# Side-chain changes in a nanobody designed against O-acetyl-ADP-ribose deacetylase

The target is O-acetyl-ADP-ribose deacetylase.

Target sequence: MEASINKSRLVLVQGDLTEEETDAIVNAANSRLAGGAGVDGAIHRAGGPSIMAECRKIGYCPTGQAVITTGGNLKAKYVIHTVGPVYRGGTHGEAGLLGSCFTESLKLAASRGLKSVAFPAISTGVYGYPLGEAAEVSLKAIIGYLKEHTDIETVRFVLFDRRSLDAFTEALRKLI

Starting nanobody, numbered sequentially along its chain: EVQLVESGGGLVQAGGSLRLSCVASGITVENRALAWYRQPPGNERDWVATIDGDEKHYADSVKGRFTVSRDNAKNTLYLQMNSLEPEDTATYYCWDWSSEIWGQGTLVTVSS

Computed backbone of the complex, before any changes:
């Protein structure tokens, strides 16, 4: 599915984030930037050790924030690491923190002159954010950014399974 | 108008101790994500320690020797540095994640 927001393209696809050729891809990281399972593990395996070497110099990233490293051996030039909230029922500011992951990531990309960014779903795995709610929060944040800025030309959501793609597609249709 | 002002650096013998301070204005330090970084001579800035709410995190090279803390009444972040080694020689910087502001730095020199 594809939508035009202001002067930008927003694209939803099913695929492998580590194969994206966007200027940056976004990693669903932990606060210690220590690597892990899921998309985090896939990015470090595909990108090689230079990504972790830069992560160790950065040392930490708070929930809702983002930092940037080399893309290493990835097709993307950069990895933006962002830390989504652990879902605790929605009463601990989780929506604001999740939205901040997207806006802080786009801001970092823009500050480096990057034009295209690919995102995974964030917080919807072991962090427990309900998929439909996460899709809505994530897409609202990106759409809000793209309406106010024209620096990022393309945003891709790269979702690994059909269930995630369907949830994000449904949420996007409600927001446009 | 966020400002972070580091102090407490100086010359110290190996094995000695120092306490660095970072006085904040324009923000409150309570419950905030704040960090110490250091830049050794001729090198890039490296992470030292973070305080984030009640959580404290340390680089491996300083674990057990350095302690980060805050005093909400004084609006100040601290770094207690014990068992100092010559490799700890650096300019130490305070960092606020929310405002993305650095302090000016304070120089620590550890002589052997």
């Amino acid at each position: 599915m594809e939508a035009s927001i202001n002067k930008s393209r927003l694209v939803l696809v099913q695929g492998d984030l580590t194969e994206e050729e966007t200027d940056a891809i976004v990693n669903a990281a932990n606060s210690r930037l220590a690597g892990g399972a899921g998309v985090d593990g896939a990015i470090h395996r595909a990108g090689g050790p230079s990504i972790m070497a830069e992560c160790r110099k950065i040392g930490y990233c708070p929930t809702g924030q983002a930092v940037i490293t080399t893309g290493g051996n990835l097709k993307a030039k950069y990895v933006i690491h962002t830390v989504g909230p652990v879902y605790r029922g929605g009463t601990h500011g989780e929506a604001g923190l999740l939205g901040s992951c997207f806006t802080e990531s786009l801001k970092l990309a823009a500050s480096r002159g990057l034009k295209s960014v690919a995102f995974p779903a964030i917080s919807t795995g072991v962090y427990g954010y309900p998929l439909g709610e996460a899709a809505e929060v994530s897409l609202k944040a990106i759409i809000g950014y793209l309406k106010e800025h024209t620096d990022i030309e393309t945003v891709r959501f790269v979702l690994f399974d059909r269930r995630s793609l369907d949830a994000f597609t449904e949420a996007l249709r409600k927001l446009i | 108008e966020v400002q972070l002002v580091e102090s407490g650096g100086g010359l110290v013998q190996a094995g000695g101790s120092l306490r660095l301070s970072c006085v904040a204005s324009g923000i409150t330090v309570e419950n905030r994500a704040l960090a110490w970084y250091r830049q050794p001579p001729g090198n890039e800035r490296d992470w030292v320690a973070t305080i984030d709410g009640d959580e404290k995190h340390y680089a491996d090279s300083v674990k057990g020797r350095f302690t980060v803390s805050r005093d909400n009444a004084k609006n100040t972040l601290y770094l207690q540095m014990n068992s100092l080694e010559p490799e700890d020689t650096a300019t130490y910087y305070c960092w606020d994640w929310s405002s993305e502001i650095w302090g000016q730095g304070t120089l620590v020199t550890v002589s052997s």

All structures and outcomes below are computed predictions rather than laboratory measurements.

## 1. A33V, D52M and E55M

When A33V, D52M and E55M are modeled together, the complex is greatly destabilized. In the starting binder, Ala33 of CDR1 rests against target Pro62, while in CDR2 Asp52 hydrogen-bonds to target Tyr60 and Glu55 grazes the same ring. Methionine is a poor substitute for a hydrogen-bonding carboxylate, but the variant cannot be placed reliably and no single change can be blamed. The starting sequence remains the template, the best design so far, on which the next is built.

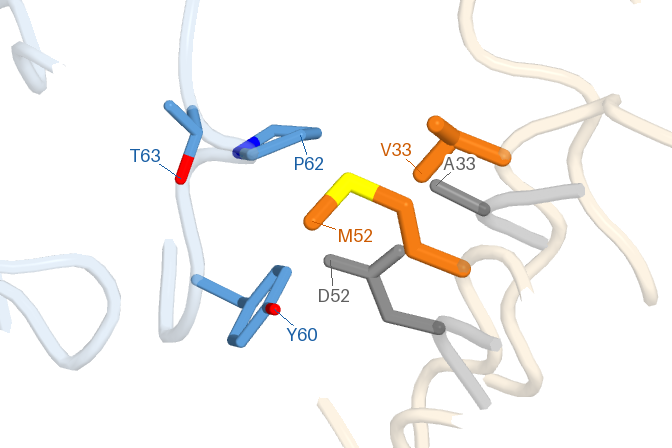
D52M and A33V beside target Tyr60, Pro62 and Thr63, with old side chains in gray, new ones in orange and target residues in blue. Dashes in these pictures mark polar contacts in a single prediction; the discussion ignores those that don't recur across predictions.

## 2. A33S, T50M and H57N

Introduced into the template, A33S, T50M and H57N produce a large loss in predicted binding and are discarded. The binder's Thr50 and His57, both in CDR2, ordinarily lie against target Tyr60, with His57 also reaching target Arg32. The design alters both contacts and adds a hydroxyl where the binder meets nonpolar target Pro62. Its placement is too uncertain to show which matters.

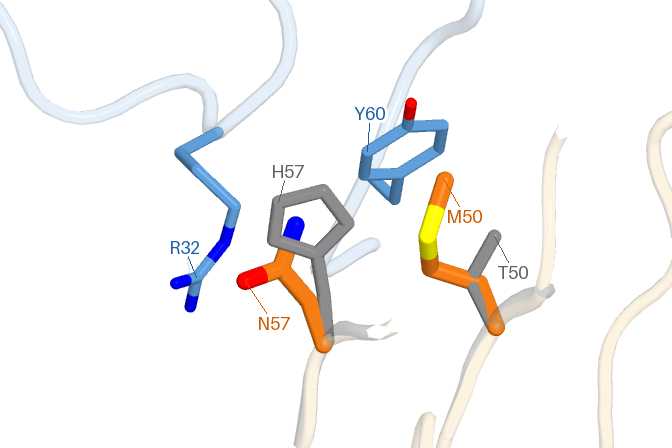
H57N and T50M, overlaid on the template's pose, with target Arg32 and Tyr60.

## 3. A33H, D52L and Y58I

The variant with A33H, D52L and Y58I is predicted to associate far less readily than the template, which is retained. No dependable arrangement emerges. Histidine may be too bulky beside target Pro62, and leucine cannot hydrogen-bond to target Tyr60. Binder Tyr58 only brushes target Arg32, although its replacement could also contribute.

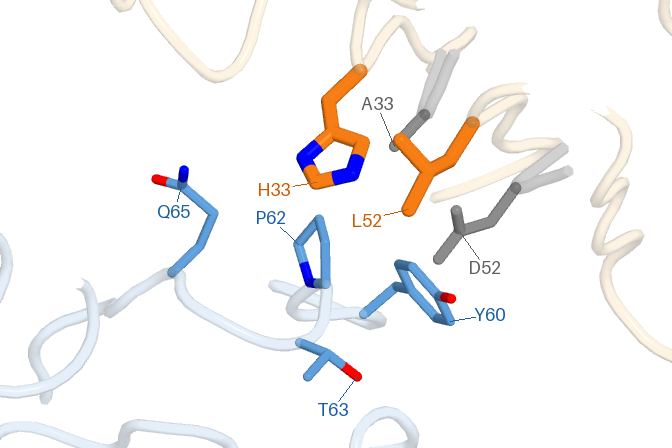
D52L and A33H with target Tyr60, Pro62, Thr63 and Gln65.

## 4. N31G and W97F

The sequence containing N31G and W97F is predicted to bind more tightly, and it becomes the template. In CDR3, Trp97 lies across target Tyr60, Pro62 and Val67, whereas Phe97 keeps the tyrosine and proline and gives up the valine. Aromatic rings pack well against both retained residues, and the smaller ring may fit this loop more comfortably. Binder position 31, in CDR1, makes no lasting contact in either form, but this design does not separate the two changes.

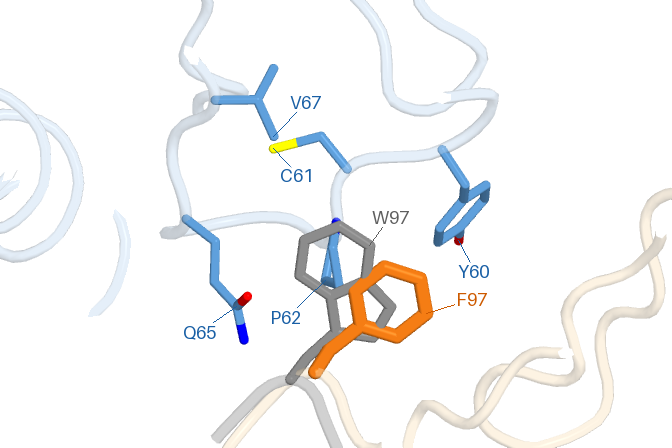
W97F with target Tyr60, Cys61, Pro62, Gln65 and Val67.

## 5. T50I

Carrying T50I, the nanobody is expected to be a much weaker binder than the template, so Thr50 stays. Threonine sits against target Tyr60, while the isoleucine variant finds no convincing position on the target. Both side chains are β-branched, which suggests that the added bulk or the missing hydroxyl is responsible.

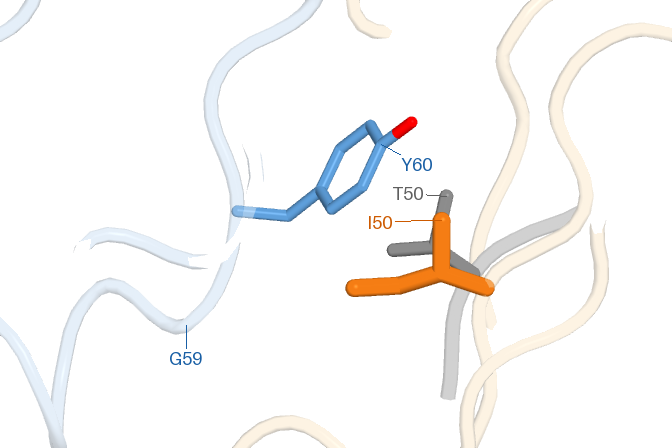
T50I with target Gly59 and Tyr60.

## 6. T28S, K56L and S98A

When T28S, K56L and S98A are modeled, the complex is stabilized, and all three enter the template. Binder positions 28 in CDR1 and 56 in CDR2 have no persistent contact with the target before or after. In CDR3, Ala98 grazes target Gln65 just as serine does. The contacts therefore do not explain the gain.

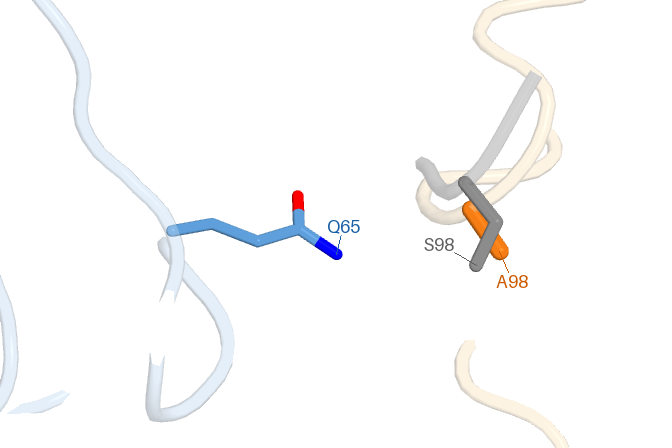
S98A with target Gln65.

## 7. H57W

Introduced into the template, H57W produces a large loss in computed binding and is not kept. Tryptophan lies against target Arg32 and Tyr60, as histidine does, so no partner is lost. An indole can stack well with both arginine and tyrosine, but here it may be too large or lack a suitably placed polar atom.

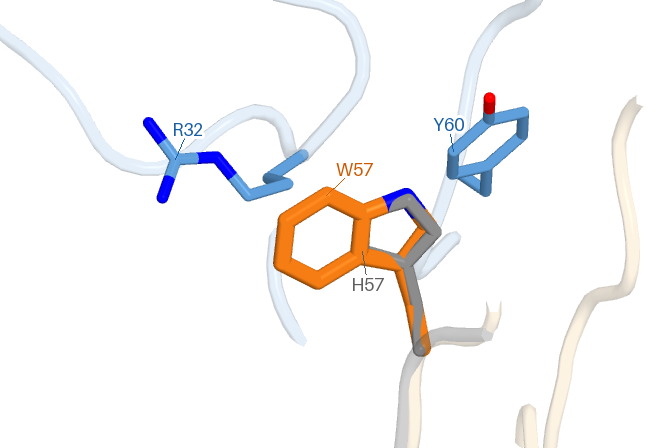
H57W with target Arg32 and Tyr60.

## 8. E55F

The E55F variant is predicted to associate less readily than the template, which keeps Glu55. The glutamate lightly touches target Tyr60, while phenylalanine establishes no regular contact. The change probably leaves a hydrophobic ring exposed at the interface's edge, where a charged group is better solvated.

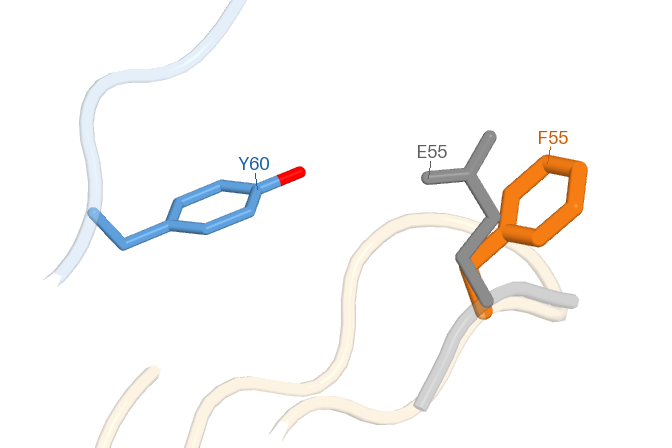
E55F with target Tyr60.

## 9. F97G

The sequence containing F97G is computed to bind far more loosely and is set aside. Glycine removes the ring that covers target Tyr60 and Pro62, and the binder no longer has a well-defined placement. Lost packing is the likely cause, perhaps compounded by a more flexible CDR3.

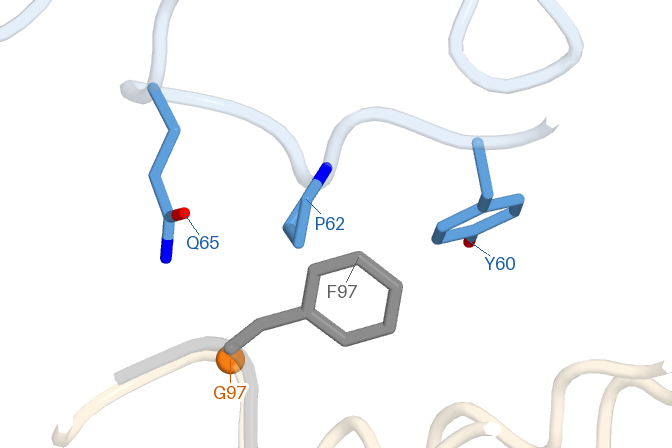
F97G, overlaid on the template's pose, with target Tyr60, Pro62 and Gln65.

## 10. H57S and F97L

Carrying H57S and F97L, the design is expected to bind much more weakly, leaving the template unchanged. Serine is probably too short to span target Arg32 and Tyr60, and leucine offers no flat face to target Tyr60 and Pro62. The modeled arrangement is unreliable, and either change or both could account for the loss.

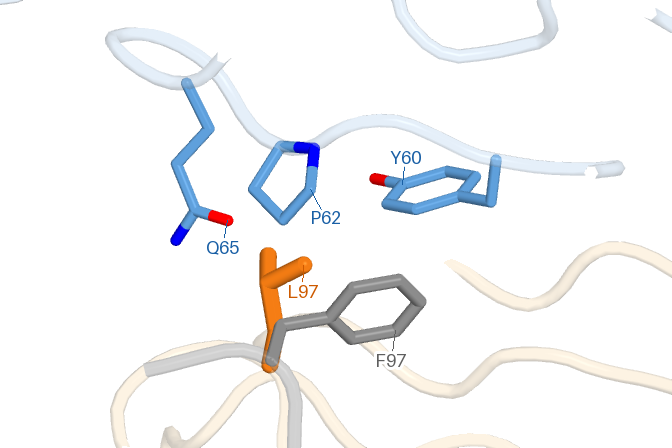
F97L, overlaid on the template's pose, with target Tyr60, Pro62 and Gln65.

## 11. F97W

When F97W is modeled, the complex is destabilized, and the template keeps Phe97. Tryptophan retains target Tyr60 and Pro62 and adds Cys61 and Val67, so touching more residues does not ensure a better design. This reversal isolates position 97 and supports the inference that phenylalanine contributes to the gain in design 4. The penalty is smaller than for glycine, plausibly because an aromatic face survives.

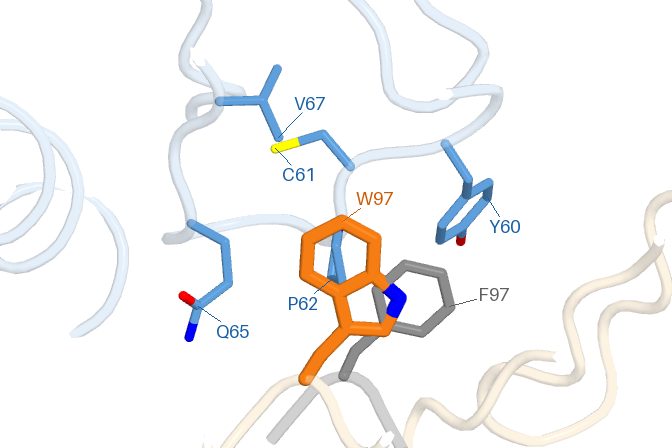
F97W with target Tyr60, Cys61, Pro62, Gln65 and Val67.

## 12. D52S

Introduced into the template, D52S produces a loss in predicted binding, so Asp52 is retained. Serine gives up the aspartate's hydrogen bond and packing with target Tyr60 and lies against target Pro62 instead.

The surrounding interface also shifts. Binder His57 gains a hydrogen bond to target Tyr60 but leaves target Arg32, while binder Ala33 and Thr50 reach target Gln65 and Pro62, respectively. Binder Phe97 parts from Tyr60, and framework Trp47 loses its backbone hydrogen bond to target Lys57. The aspartate thus appears to help align the whole binding surface.

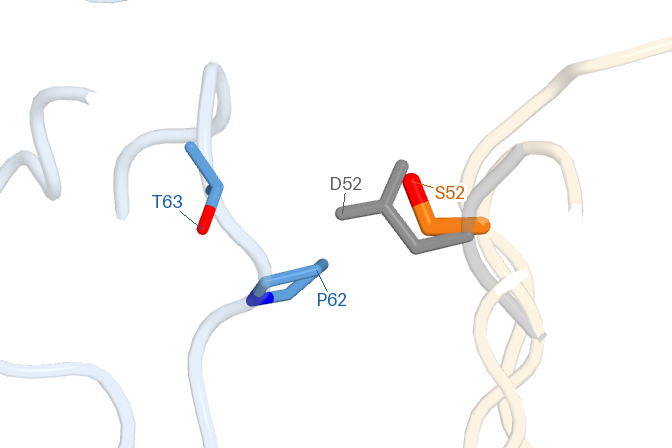
D52S, with the template overlaid on the new pose, beside target Pro62 and Thr63.

## 13. A33G, D52W and F97H

The variant with A33G, D52W and F97H is predicted to associate far less readily and is dropped. It removes a methyl group from beside target Pro62, puts a bulky indole in place of the aspartate bonded to target Tyr60, and makes the ring contacting both more polar. Any of these could be costly, and no trustworthy geometry is available to distinguish them.

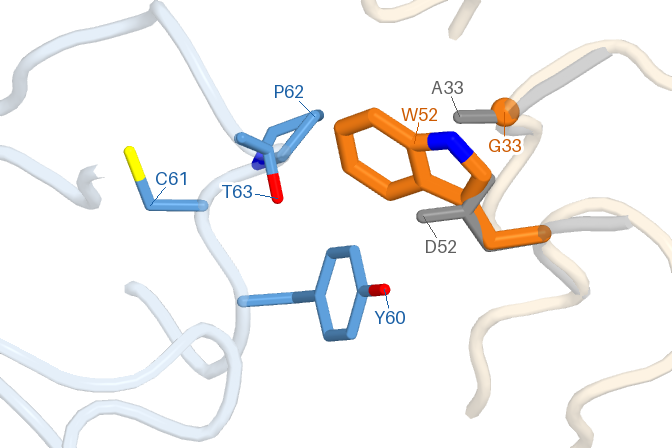
D52W and A33G, overlaid on the template's pose, with target Tyr60, Cys61, Pro62 and Thr63.

## 14. T50L, E55G and F97Q

The sequence containing T50L, E55G and F97Q is computed to bind much more loosely, and the template stands. All three original side chains touch target Tyr60, though Glu55 does so only faintly, and the new contacts cannot be assigned with confidence. Leucine may share isoleucine's difficulty at position 50, and glutamine lacks the aromatic surface of Phe97, but their effects are confounded here.

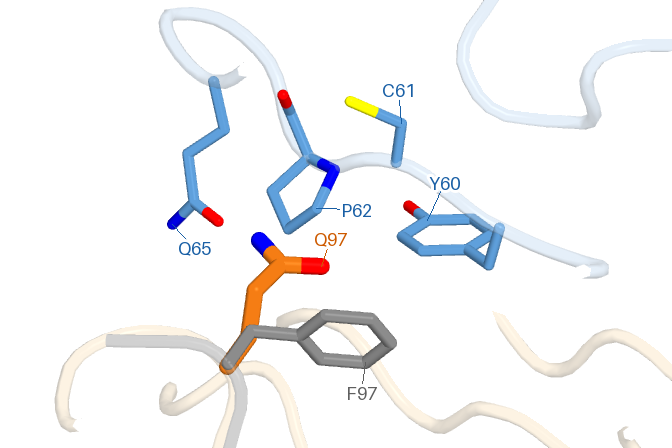
F97Q, overlaid on the template's pose, with target Tyr60, Cys61, Pro62 and Gln65.

## 15. E100R

Carrying E100R, the nanobody is expected to be a stronger binder, and it becomes the template. Glu100 in CDR3 has no stable partner in the preceding template, and in the starting design it lies near the like-charged Glu104 of a target helix. Arginine reverses the charge and forms a salt bridge with that glutamate. Since this is the only change, the new ion pair is the likely source of the gain.

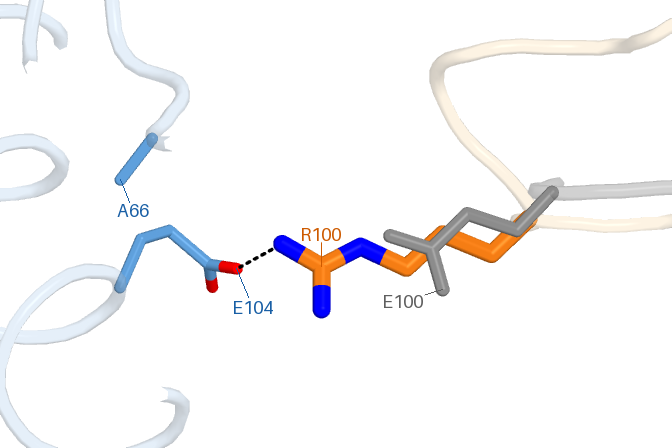
E100R with target Ala66 and Glu104.

## 16. D52E, H57E and A98P

When D52E, H57E and A98P are modeled, the complex is strongly destabilized, and none is adopted. Binder Glu52 still hydrogen-bonds to target Tyr60, but its packing moves to target Pro62. Binder Glu57 remains against target Arg32 and Tyr60, without a salt bridge to the arginine, and Pro98 still skims target Gln65. These similar contacts do little to explain so large a loss. The longer acid at 52, the added charge at 57 or proline's constraint on CDR3 could each contribute.

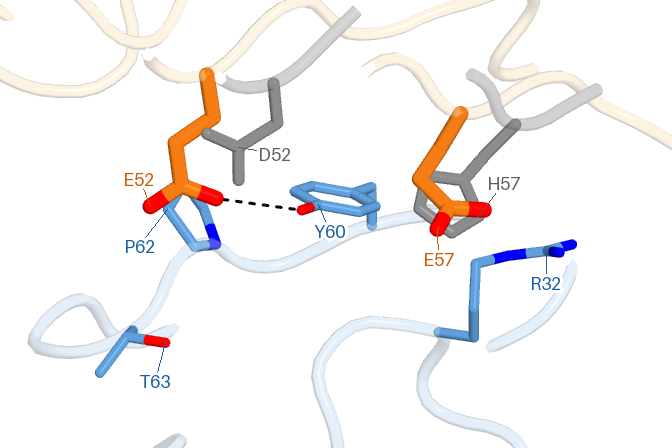
D52E and H57E with target Arg32, Tyr60, Pro62 and Thr63.

## 17. F97Q

Introduced alone into the template, F97Q produces a large loss in predicted binding and is rejected. In this template, Phe97 covers target Tyr60 and Pro62 and makes a backbone hydrogen bond to target Gln65. Glutamine could in principle preserve that bond, yet the binder's position becomes uncertain, which points to the ring as the important feature. The change may likewise have been sufficient to cause the loss in design 14.

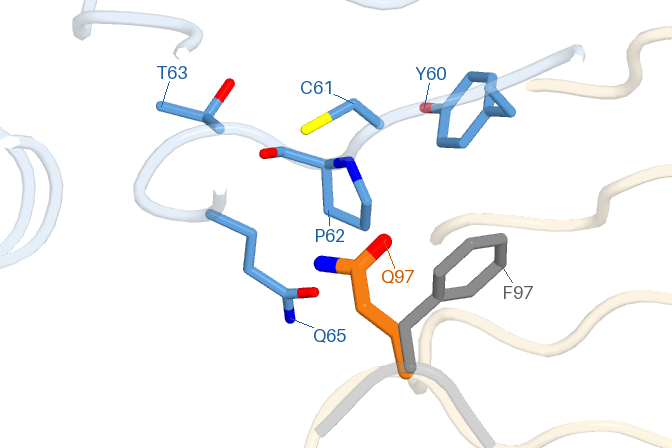
F97Q, overlaid on the template's pose, with target Tyr60, Cys61, Pro62, Thr63 and Gln65.

## The resulting design and the target's preferences

Design 15 is the best overall and is predicted to bind far better than the starting nanobody. It carries T28S, N31G, K56L, W97F, S98A and E100R.

Final sequence: EVQLVESGGGLVQAGGSLRLSCVASGISVEGRALAWYRQPPGNERDWVATIDGDELHYADSVKGRFTVSRDNAKNTLYLQMNSLEPEDTATYYCWDFASRIWGQGTLVTVSS

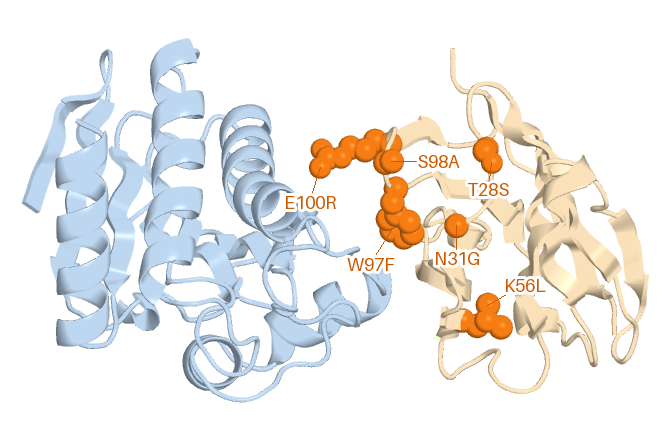
The whole final complex, with the target in pale blue, the binder in pale orange and side chains that differ from the start as orange spheres.

The predictions favor a binder fitted closely around the target loop containing Tyr60 and Pro62. The binder's framework supplies part of this surface through two residues that are never varied. Tyr37 hydrogen-bonds to the backbone of target Ile58, and Trp47 lies against target Arg32, Ile58, Gly59 and Tyr60 while bonding backbone to backbone with target Lys57.

In CDR2, the predictions favor small, polar threonine at 50, a hydrogen-bonding aspartate at 52 and the compact ring of histidine at 57, all directed at target Tyr60. In CDR3, they favor phenylalanine at 97 over target Tyr60 and Pro62, and positively charged arginine at 100 opposite target Glu104. Alanine at binder position 33 appears to suit target Pro62, although its replacements occur only alongside other changes. The individual value of the changes at 28, 31, 56 and 98 is likewise unresolved.

The changes to avoid, according to these predictions, are larger hydrophobic side chains at binder positions 50 and 57, phenylalanine at the peripheral position 55, replacement of Asp52, and enlargement or removal of the ring at 97.